Substitutions in an Antibody Fv Modelled Against a Terfezia boudieri H-Type Lectin Domain

The target is an H-type lectin domain-containing protein from Terfezia boudieri ATCC MYA-4762: MSTGQEFSLSLKVDSGTWSTENVRDGHPVGKTEGRILFSQKFTSVPTVIVSLTSADVSKEFNFRLKVFASHVNLEGFTVHANSWADTKIHSCGVSWLAIGH

The starting heavy chain (HC) and light chain (LC), each numbered sequentially, are: VH: QVQLQQSGPELEKPGASVKISCKASGYTFTDYDMNWVKQSHGKSLEWIGLIRPAYGDTSYNQKFRGKATLTVDKSSSTAYMDLLSLTSEDSAVYFCARDEFLTTDLAYWGSGTPVTVSS VL: DIELTQSPAIMSASPGEKVTMTCSASSSVGYVHWYQQKSGTSPKRWIYDTSKLASGVPGRFSGSGSGNSYSLTISSVEAEDDATYYCQQYSGDKYTFGSGTKVEIK

Predicted complex (target, then binder):
Amino acid sequence: MSTGQEFSLSLKVDSGTWSTENVRDGHPVGKTEGRILFSQKFTSVPTVIVSLTSADVSKEFNFRLKVFASHVNLEGFTVHANSWADTKIHSCGVSWLAIGH
Amino acid sequence: QVQLQQSGPELEKPGASVKISCKASGYTFTDYDMNWVKQSHGKSLEWIGLIRPAYGDTSYNQKFRGKATLTVDKSSSTAYMDLLSLTSEDSAVYFCARDEFLTTDLAYWGSGTPVTVSS
Amino acid sequence: DIELTQSPAIMSASPGEKVTMTCSASSSVGYVHWYQQKSGTSPKRWIYDTSKLASGVPGRFSGSGSGNSYSLTISSVEAEDDATYYCQQYSGDKYTFGSGTKVEIK
């Protein structure tokens, strides 16, 4: 009888990039979002970090931008690049990192 | 207290154009996008497009490009939609609807403008 | 493009009954929103971000779901709930609405 069953809590890391240019169909930037699927499923809901890596911003208007993740589950999350009021963002890019089991 | 007051019912002939208005009050008009939605025969809802009042940029559902034109008058806090080359397929109720900053729902809706295109 | 199919198209219920309706997306979405529309009126925001009740919405309403399947439940219907309910999603910088579920209270 084998006693070689090991319990291991392996940490999984997944990462990638995303851009508003992947989604937009030529309309003004208000709310841009996308669904990102992990390369493999996690066994518990991971922690996701989204970081701004680029922004092409109009010099003629105020700067307001929030990049964030929402609706994180075992298979993926929703990435957001939101601006409001008079802000004009021509494009922005992010890097993301998911850590969990 | 957010209110979106739309212009009244329209009866038009095929080939005509119509301009529908949506007057906003109770908030800063230039802070939010204004959306337009078509409802055919009290059933399906179709998003037409949006306009950002601060600088007038628009985005359209491809189905409505060339049919609908969105504009604003910032001084009167009023959004407009022009419908061109009307056909019976354009007979519907048209709503304006304001968005929110960080969510993708349409939080406030106008009263609706019925448009009837008679043959 | 994502399609939202609501089921059933029409349902009847008596006061006090539990009602559940569904919104199925043609591909996975992260959340949906719900609107209530009474005959002759404009839609009202009812449930947003899948499960959050809009201001003034009675506690008997709830929303749930994930992926491509979402539900709106009324735990004990009342006469004032007679309306059509629409789901909505946002992706590709576009708004898409479901076909609607008409709830008739007897």

All structures and outcomes here come from computational prediction, and none from an assay.

The first mutant combines HC D33P and LC D93N, and is predicted to bind far less tightly than the starting design. HC D33 originally grazes target G30, while LC D93 rests against target R24. The mutant cannot be placed reliably on the target, so its contacts offer no explanation. Proline could strain the HC loop, and asparagine removes a charge beside an arginine. The starting design stays.

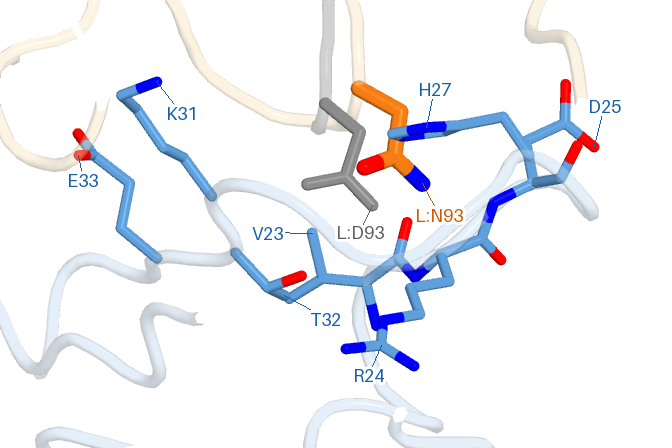
LC D93N near target R24 and D25, with the mutant laid onto the earlier pose, the old side chain gray, the new one orange and target residues blue. These views use one predicted model apiece and draw its polar contacts as dashes; the text follows the consensus of the predictions, so the two can differ.

For HC Y55V with HC T104M, the predicted outcome is a large loss. HC Y55 lies against target F61, D86, T87 and K88 and hydrogen-bonds to the T87 backbone, whereas HC T104 only brushes target K31 and E33. Valine lacks both the ring and the hydroxyl, a plausible cause, but no dependable pose emerges to confirm it.

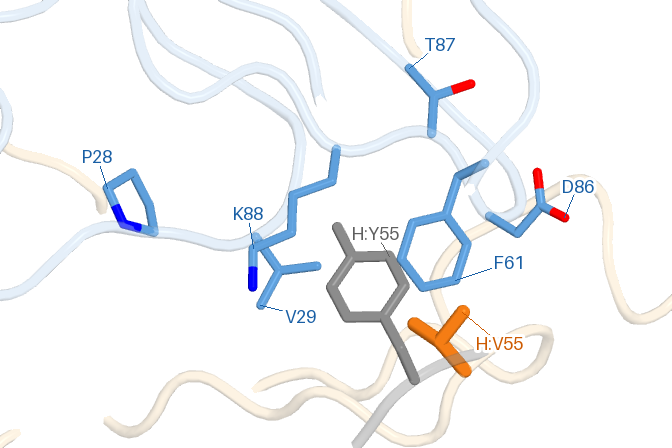
HC Y55V with target F61, D86, T87 and K88.

Next come HC D33I and LC D93A, for which the prediction is a steep drop in affinity. Both acidic groups are again removed, near target G30 and R24, and again the pose is uncertain. At least one aspartate probably matters, but these mutants cannot say which.

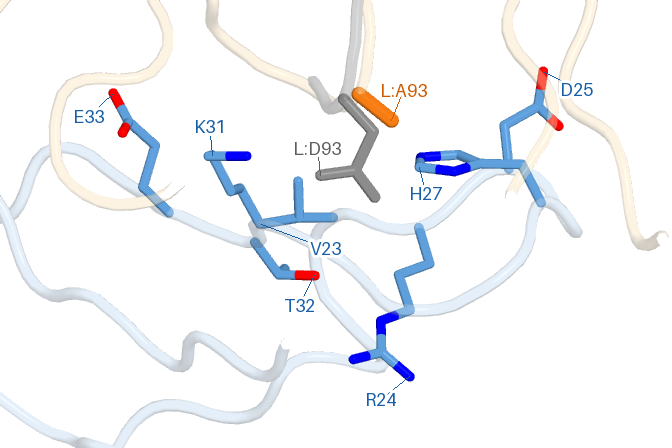
LC D93A near target R24 and D25, with the mutant laid onto the earlier pose.

The expected consequence of HC D57E with LC Y31F is preserved binding. The longer HC acid keeps the salt bridge to target K88. LC F31 gives up tyrosine's hydrogen bond to target E33, but still contacts E33 and H71 and adds T78. HC T104 now bonds to E33, perhaps compensating, while HC R65 loses its salt bridge to target D25. Neither substitution is kept.

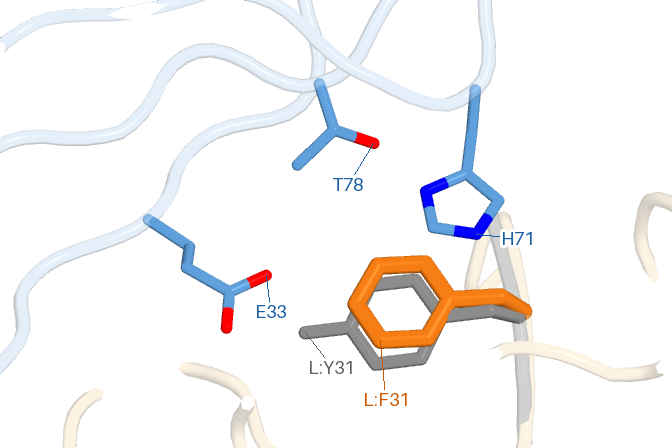
LC Y31F with target E33, H71 and T78.

Computed against the starting design, HC S59G with LC Y31W is negative for binding. HC position 59 is marginal both before and after. The tryptophan loses tyrosine's contacts with target E33 and H71 and merely skims target S70, suggesting that the larger ring does not fit this site.

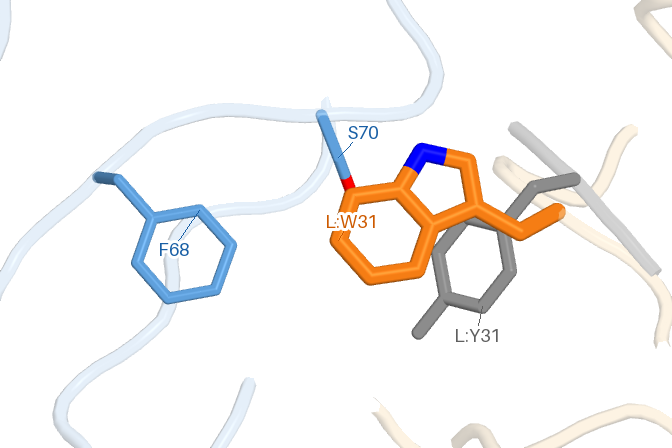
LC Y31W near target F68 and S70, with the old binder laid onto the new pose.

A mutant carrying HC L102N and LC G92R is expected to bind about as tightly as the starting design. The asparagine gives up leucine's packing against target K66. The arginine, replacing a barely engaged glycine, hydrogen-bonds to the backbone of target V23 and forms a salt bridge with target D25, which also exchanges HC R65 for LC K94 as a partner. Gains and losses may cancel, and the starting design remains.

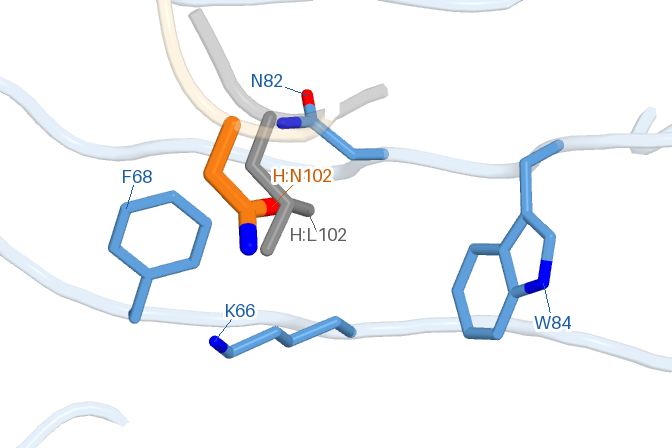
HC L102N with target K66, F68, N82 and W84.

With HC T58V and LC Y90H, the modelled outcome is a gain. LC Y90 hydrogen-bonds to the backbone of target K31; histidine bonds to target E33 instead, while still lying against both residues. The smaller ring may let the loop settle closer, since LC G92 gains a backbone hydrogen bond with E33. HC position 58 remains peripheral, though HC L50 now meets target V29. The credit cannot be divided, and the pair becomes the best design so far.

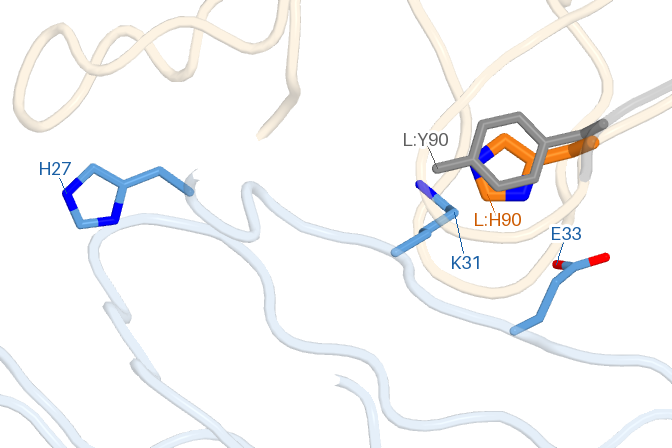
LC Y90H with target H27, K31 and E33.

HC F101Q and HC L102Q are then introduced together, and the prediction is a gain of affinity. HC Q101 lies against target W84, as the phenylalanine did. HC Q102 trades leucine's contact with target K66 for packing on W84 and a hydrogen bond to target N82. Glutamine seems to suit this mixed surface because it offers methylene groups to the ring and an amide to the polar neighbor. Both substitutions are carried forward.

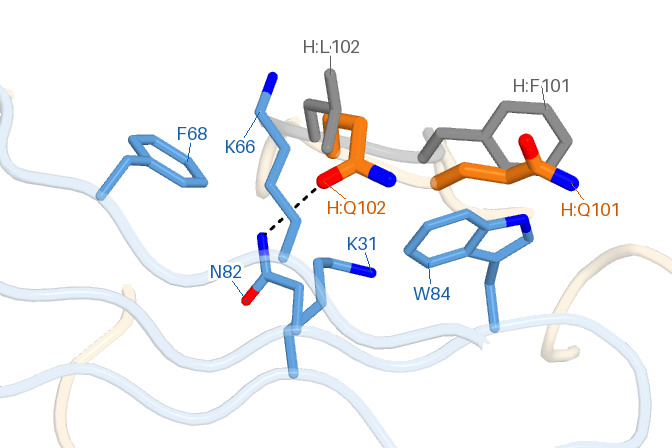
HC F101Q and HC L102Q with target K66, N82 and W84.

The computed consequence of HC Y55F with HC Q102G is weakened binding. Phenylalanine keeps the ring contacts but cannot hydrogen-bond to the target T87 backbone. Glycine loses both the bond to target N82 and the packing on W84. Either loss could be responsible, and the best design so far stands.

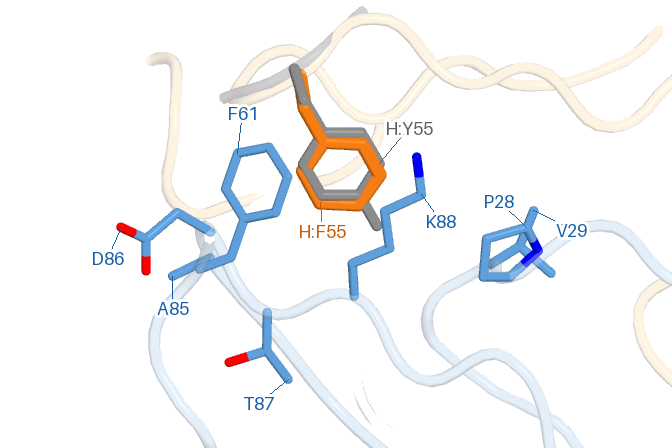
HC Y55F with target F61, D86, T87 and K88.

Relative to that design, LC G30D with LC D93E is calculated to be negative for binding. Unlike the loosely engaged glycine, LC D30 forms a salt bridge with target R35 and hydrogen bonds with target H71 and T78. LC E93 turns simple packing on target R24 into a salt bridge and also bonds to target T32. HC T104 loses target K31 and LC S28 loses target E75, but the contacts do not readily explain the result. Added salt bridges are no guarantee of improvement.

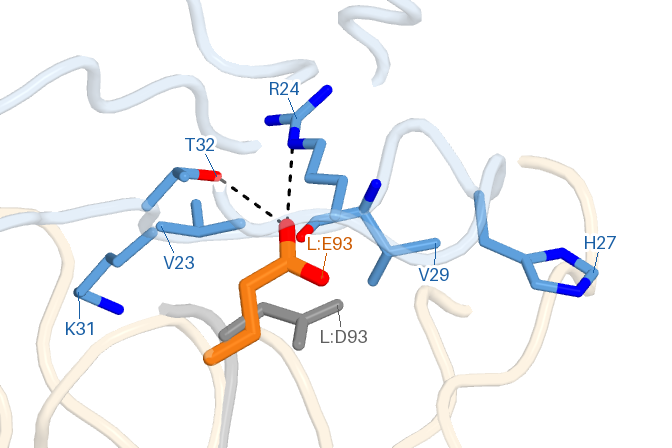
LC D93E with target R24 and T32.

The mutant with HC Y55F and HC T104E is predicted to bind much less tightly than the best design so far. It removes the hydroxyl that bonds to target T87 and replaces a threonine lying against target K31 with an acid. Pairing with that lysine might seem favorable, but target E33 is nearby and could repel the glutamate. With no trustworthy pose, this remains conjecture.

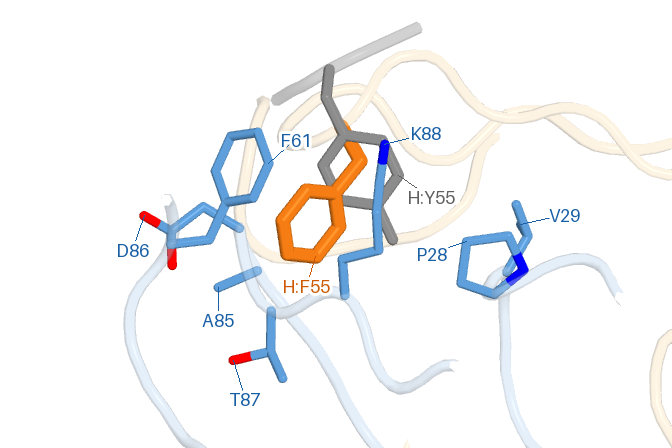
HC Y55F near target F61 and T87, with the mutant laid onto the earlier pose.

For HC S59Q with LC S28T, the predicted outcome is a gain. The glutamine packs against target V29, which serine scarcely reaches. LC T28 loses serine's hydrogen bond to target E75 and only grazes target R35 and L37. Elsewhere, HC R52 bonds to the V29 backbone, HC Q102 meets target K66, and the HC T103 backbone bonds to target K31. A closer HC fit probably outweighs the lost bond, and both substitutions join the best design so far.

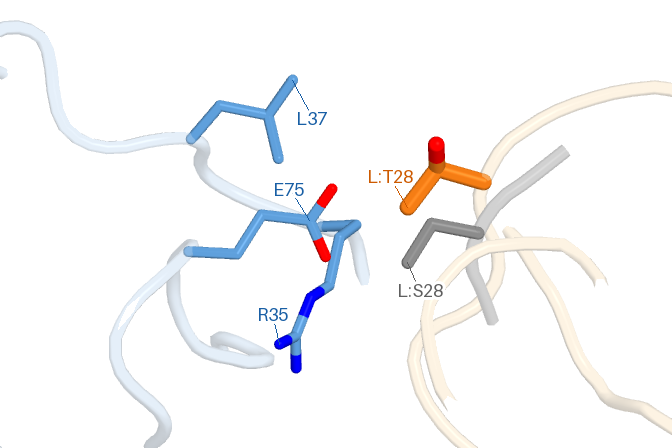
LC S28T with target R35, L37 and E75.

HC R52L and LC V29S follow, with a predicted loss of affinity. HC R52 hydrogen-bonds to the backbones of target V29, S83 and T87 and lies against V29 and W84. Leucine keeps only the V29 packing, and HC Q102 also loses target K66 and N82. Since LC position 29 hardly touches the target in either form, the missing guanidinium group is the likelier cause.

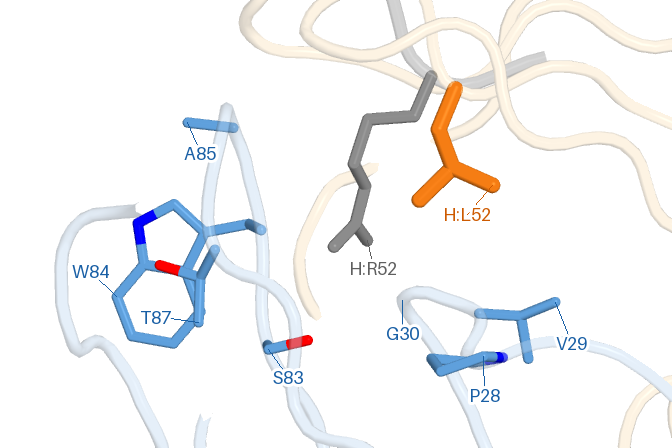
HC R52L with target V29, S83, W84 and T87.

The modelled consequence of HC T30V with LC G92A is weakened binding. HC position 30 stays at the fringe, near target A85. The alanine retains glycine's backbone bond with target E33 and adds contact with target V23. However, HC R52 loses target V29 and HC Q102 loses target K66, so a small shift of the binder may cost more than the methyl group provides.

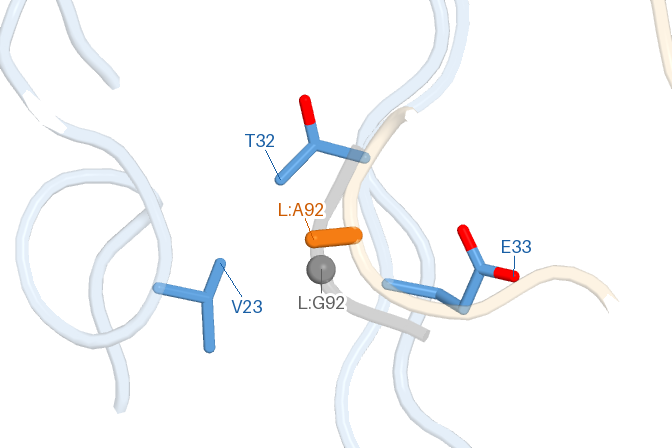
LC G92A with target V23, T32 and E33.

Computed against the best design so far, LC G30P with LC G92Y is strongly negative for binding. The proline now meets target H71, and the tyrosine reaches target V23 and R24, bonding to the V23 backbone. Yet the backbone bond from LC position 92 to target E33 disappears, as do the bonds from HC T103 and LC Y95 to target K31. The contacts around K31 and E33 appear more valuable than those gained.

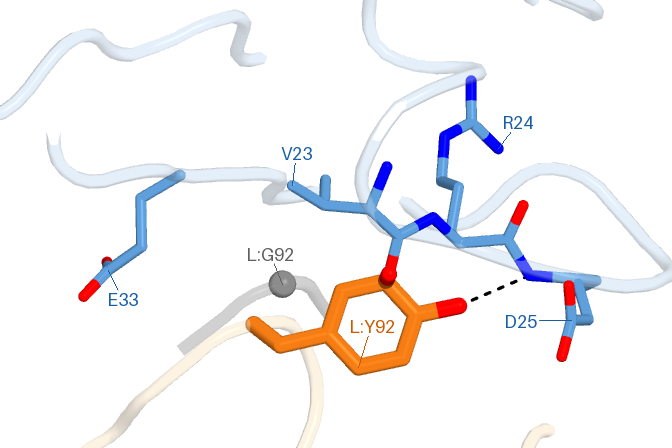
LC G92Y with target V23, R24 and E33.

Combining HC Y55F with LC Y31R is predicted to give far weaker binding than the best design so far. The arginine keeps tyrosine's packing on target E33 and H71, forms a salt bridge with E33 and bonds to target H80. The phenylalanine again forfeits the bond to target T87, and HC contacts with target V29, W84 and K31 are lost elsewhere. Every mutant containing HC Y55F fares worse, which implicates the hydroxyl, although the substitution is never tested alone.

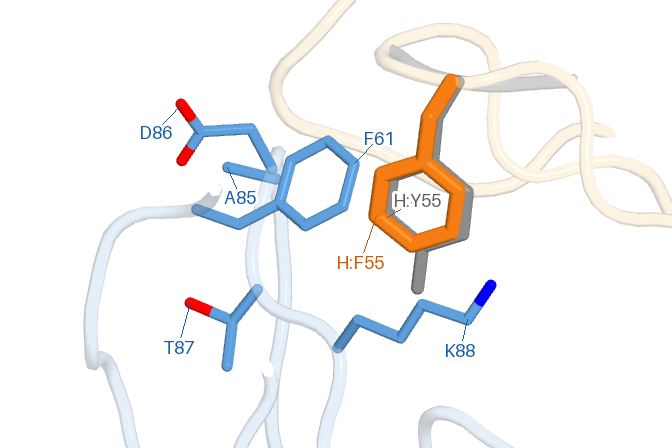
HC Y55F with target F61, D86, T87 and K88.

For HC R52S with HC Q101W, the expected outcome is a large loss. Serine is too short to make arginine's bonds to target V29, S83 and T87, and barely reaches V29. Tryptophan lies against target W84, just as glutamine does. HC Y55, Q59 and Q102 also lose contacts, suggesting that the arginine helps seat the surrounding loops.

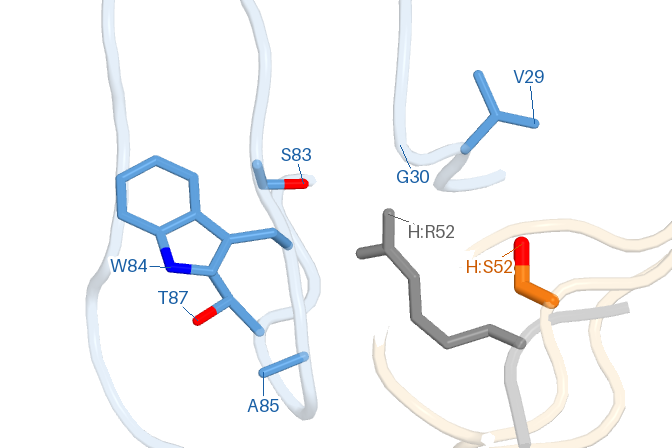
HC R52S with target V29, S83, W84 and T87.

The best design overall therefore carries HC T58V, S59Q, F101Q and L102Q together with LC S28T and Y90H. It has a confidently modelled interface and is predicted to bind far better than the starting design.

Its sequence is: VH: QVQLQQSGPELEKPGASVKISCKASGYTFTDYDMNWVKQSHGKSLEWIGLIRPAYGDVQYNQKFRGKATLTVDKSSSTAYMDLLSLTSEDSAVYFCARDEQQTTDLAYWGSGTPVTVSS VL: DIELTQSPAIMSASPGEKVTMTCSASSTVGYVHWYQQKSGTSPKRWIYDTSKLASGVPGRFSGSGSGNSYSLTISSVEAEDDATYYCQQHSGDKYTFGSGTKVEIK

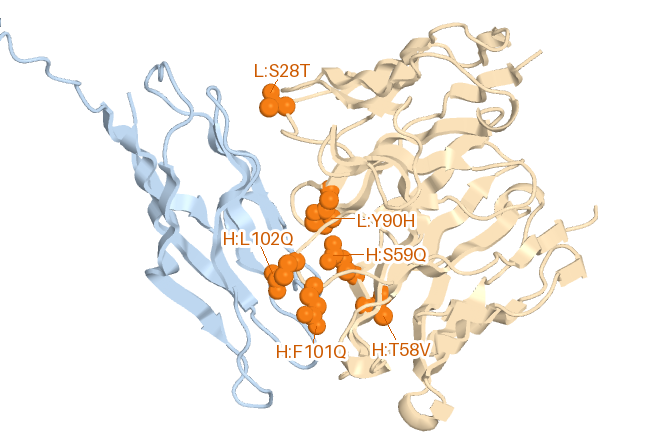
The whole final complex, with the target pale blue, the binder pale orange and side chains that differ from the start as orange spheres.

Against this target, the predictions favor a binder that satisfies exposed backbone groups while covering the side chains beside them. HC R52 supplies a long hydrogen-bond donor for target V29, S83 and T87, and HC Y55 supplies a ring and hydroxyl for target F61 and the D86 to K88 loop. An acid at HC 57 pairs with target K88. Glutamines suit HC 101 and 102, around target W84 and N82, and HC 59, against target V29.

Target K31 and E33 form the other center. K31 is held by the acid HC D99, the backbones of HC E100 and T103, and LC Y95. At E33 the predictions favor histidine at LC 90, glycine at LC 92 and a ring of tyrosine or phenylalanine size at LC 31. They disfavor shortening HC R52, removing the HC Y55 hydroxyl, replacing HC D33 and LC D93 together, and adding peripheral contacts at the expense of central ones. Because the substitutions come in pairs, each preference for an individual residue remains an inference.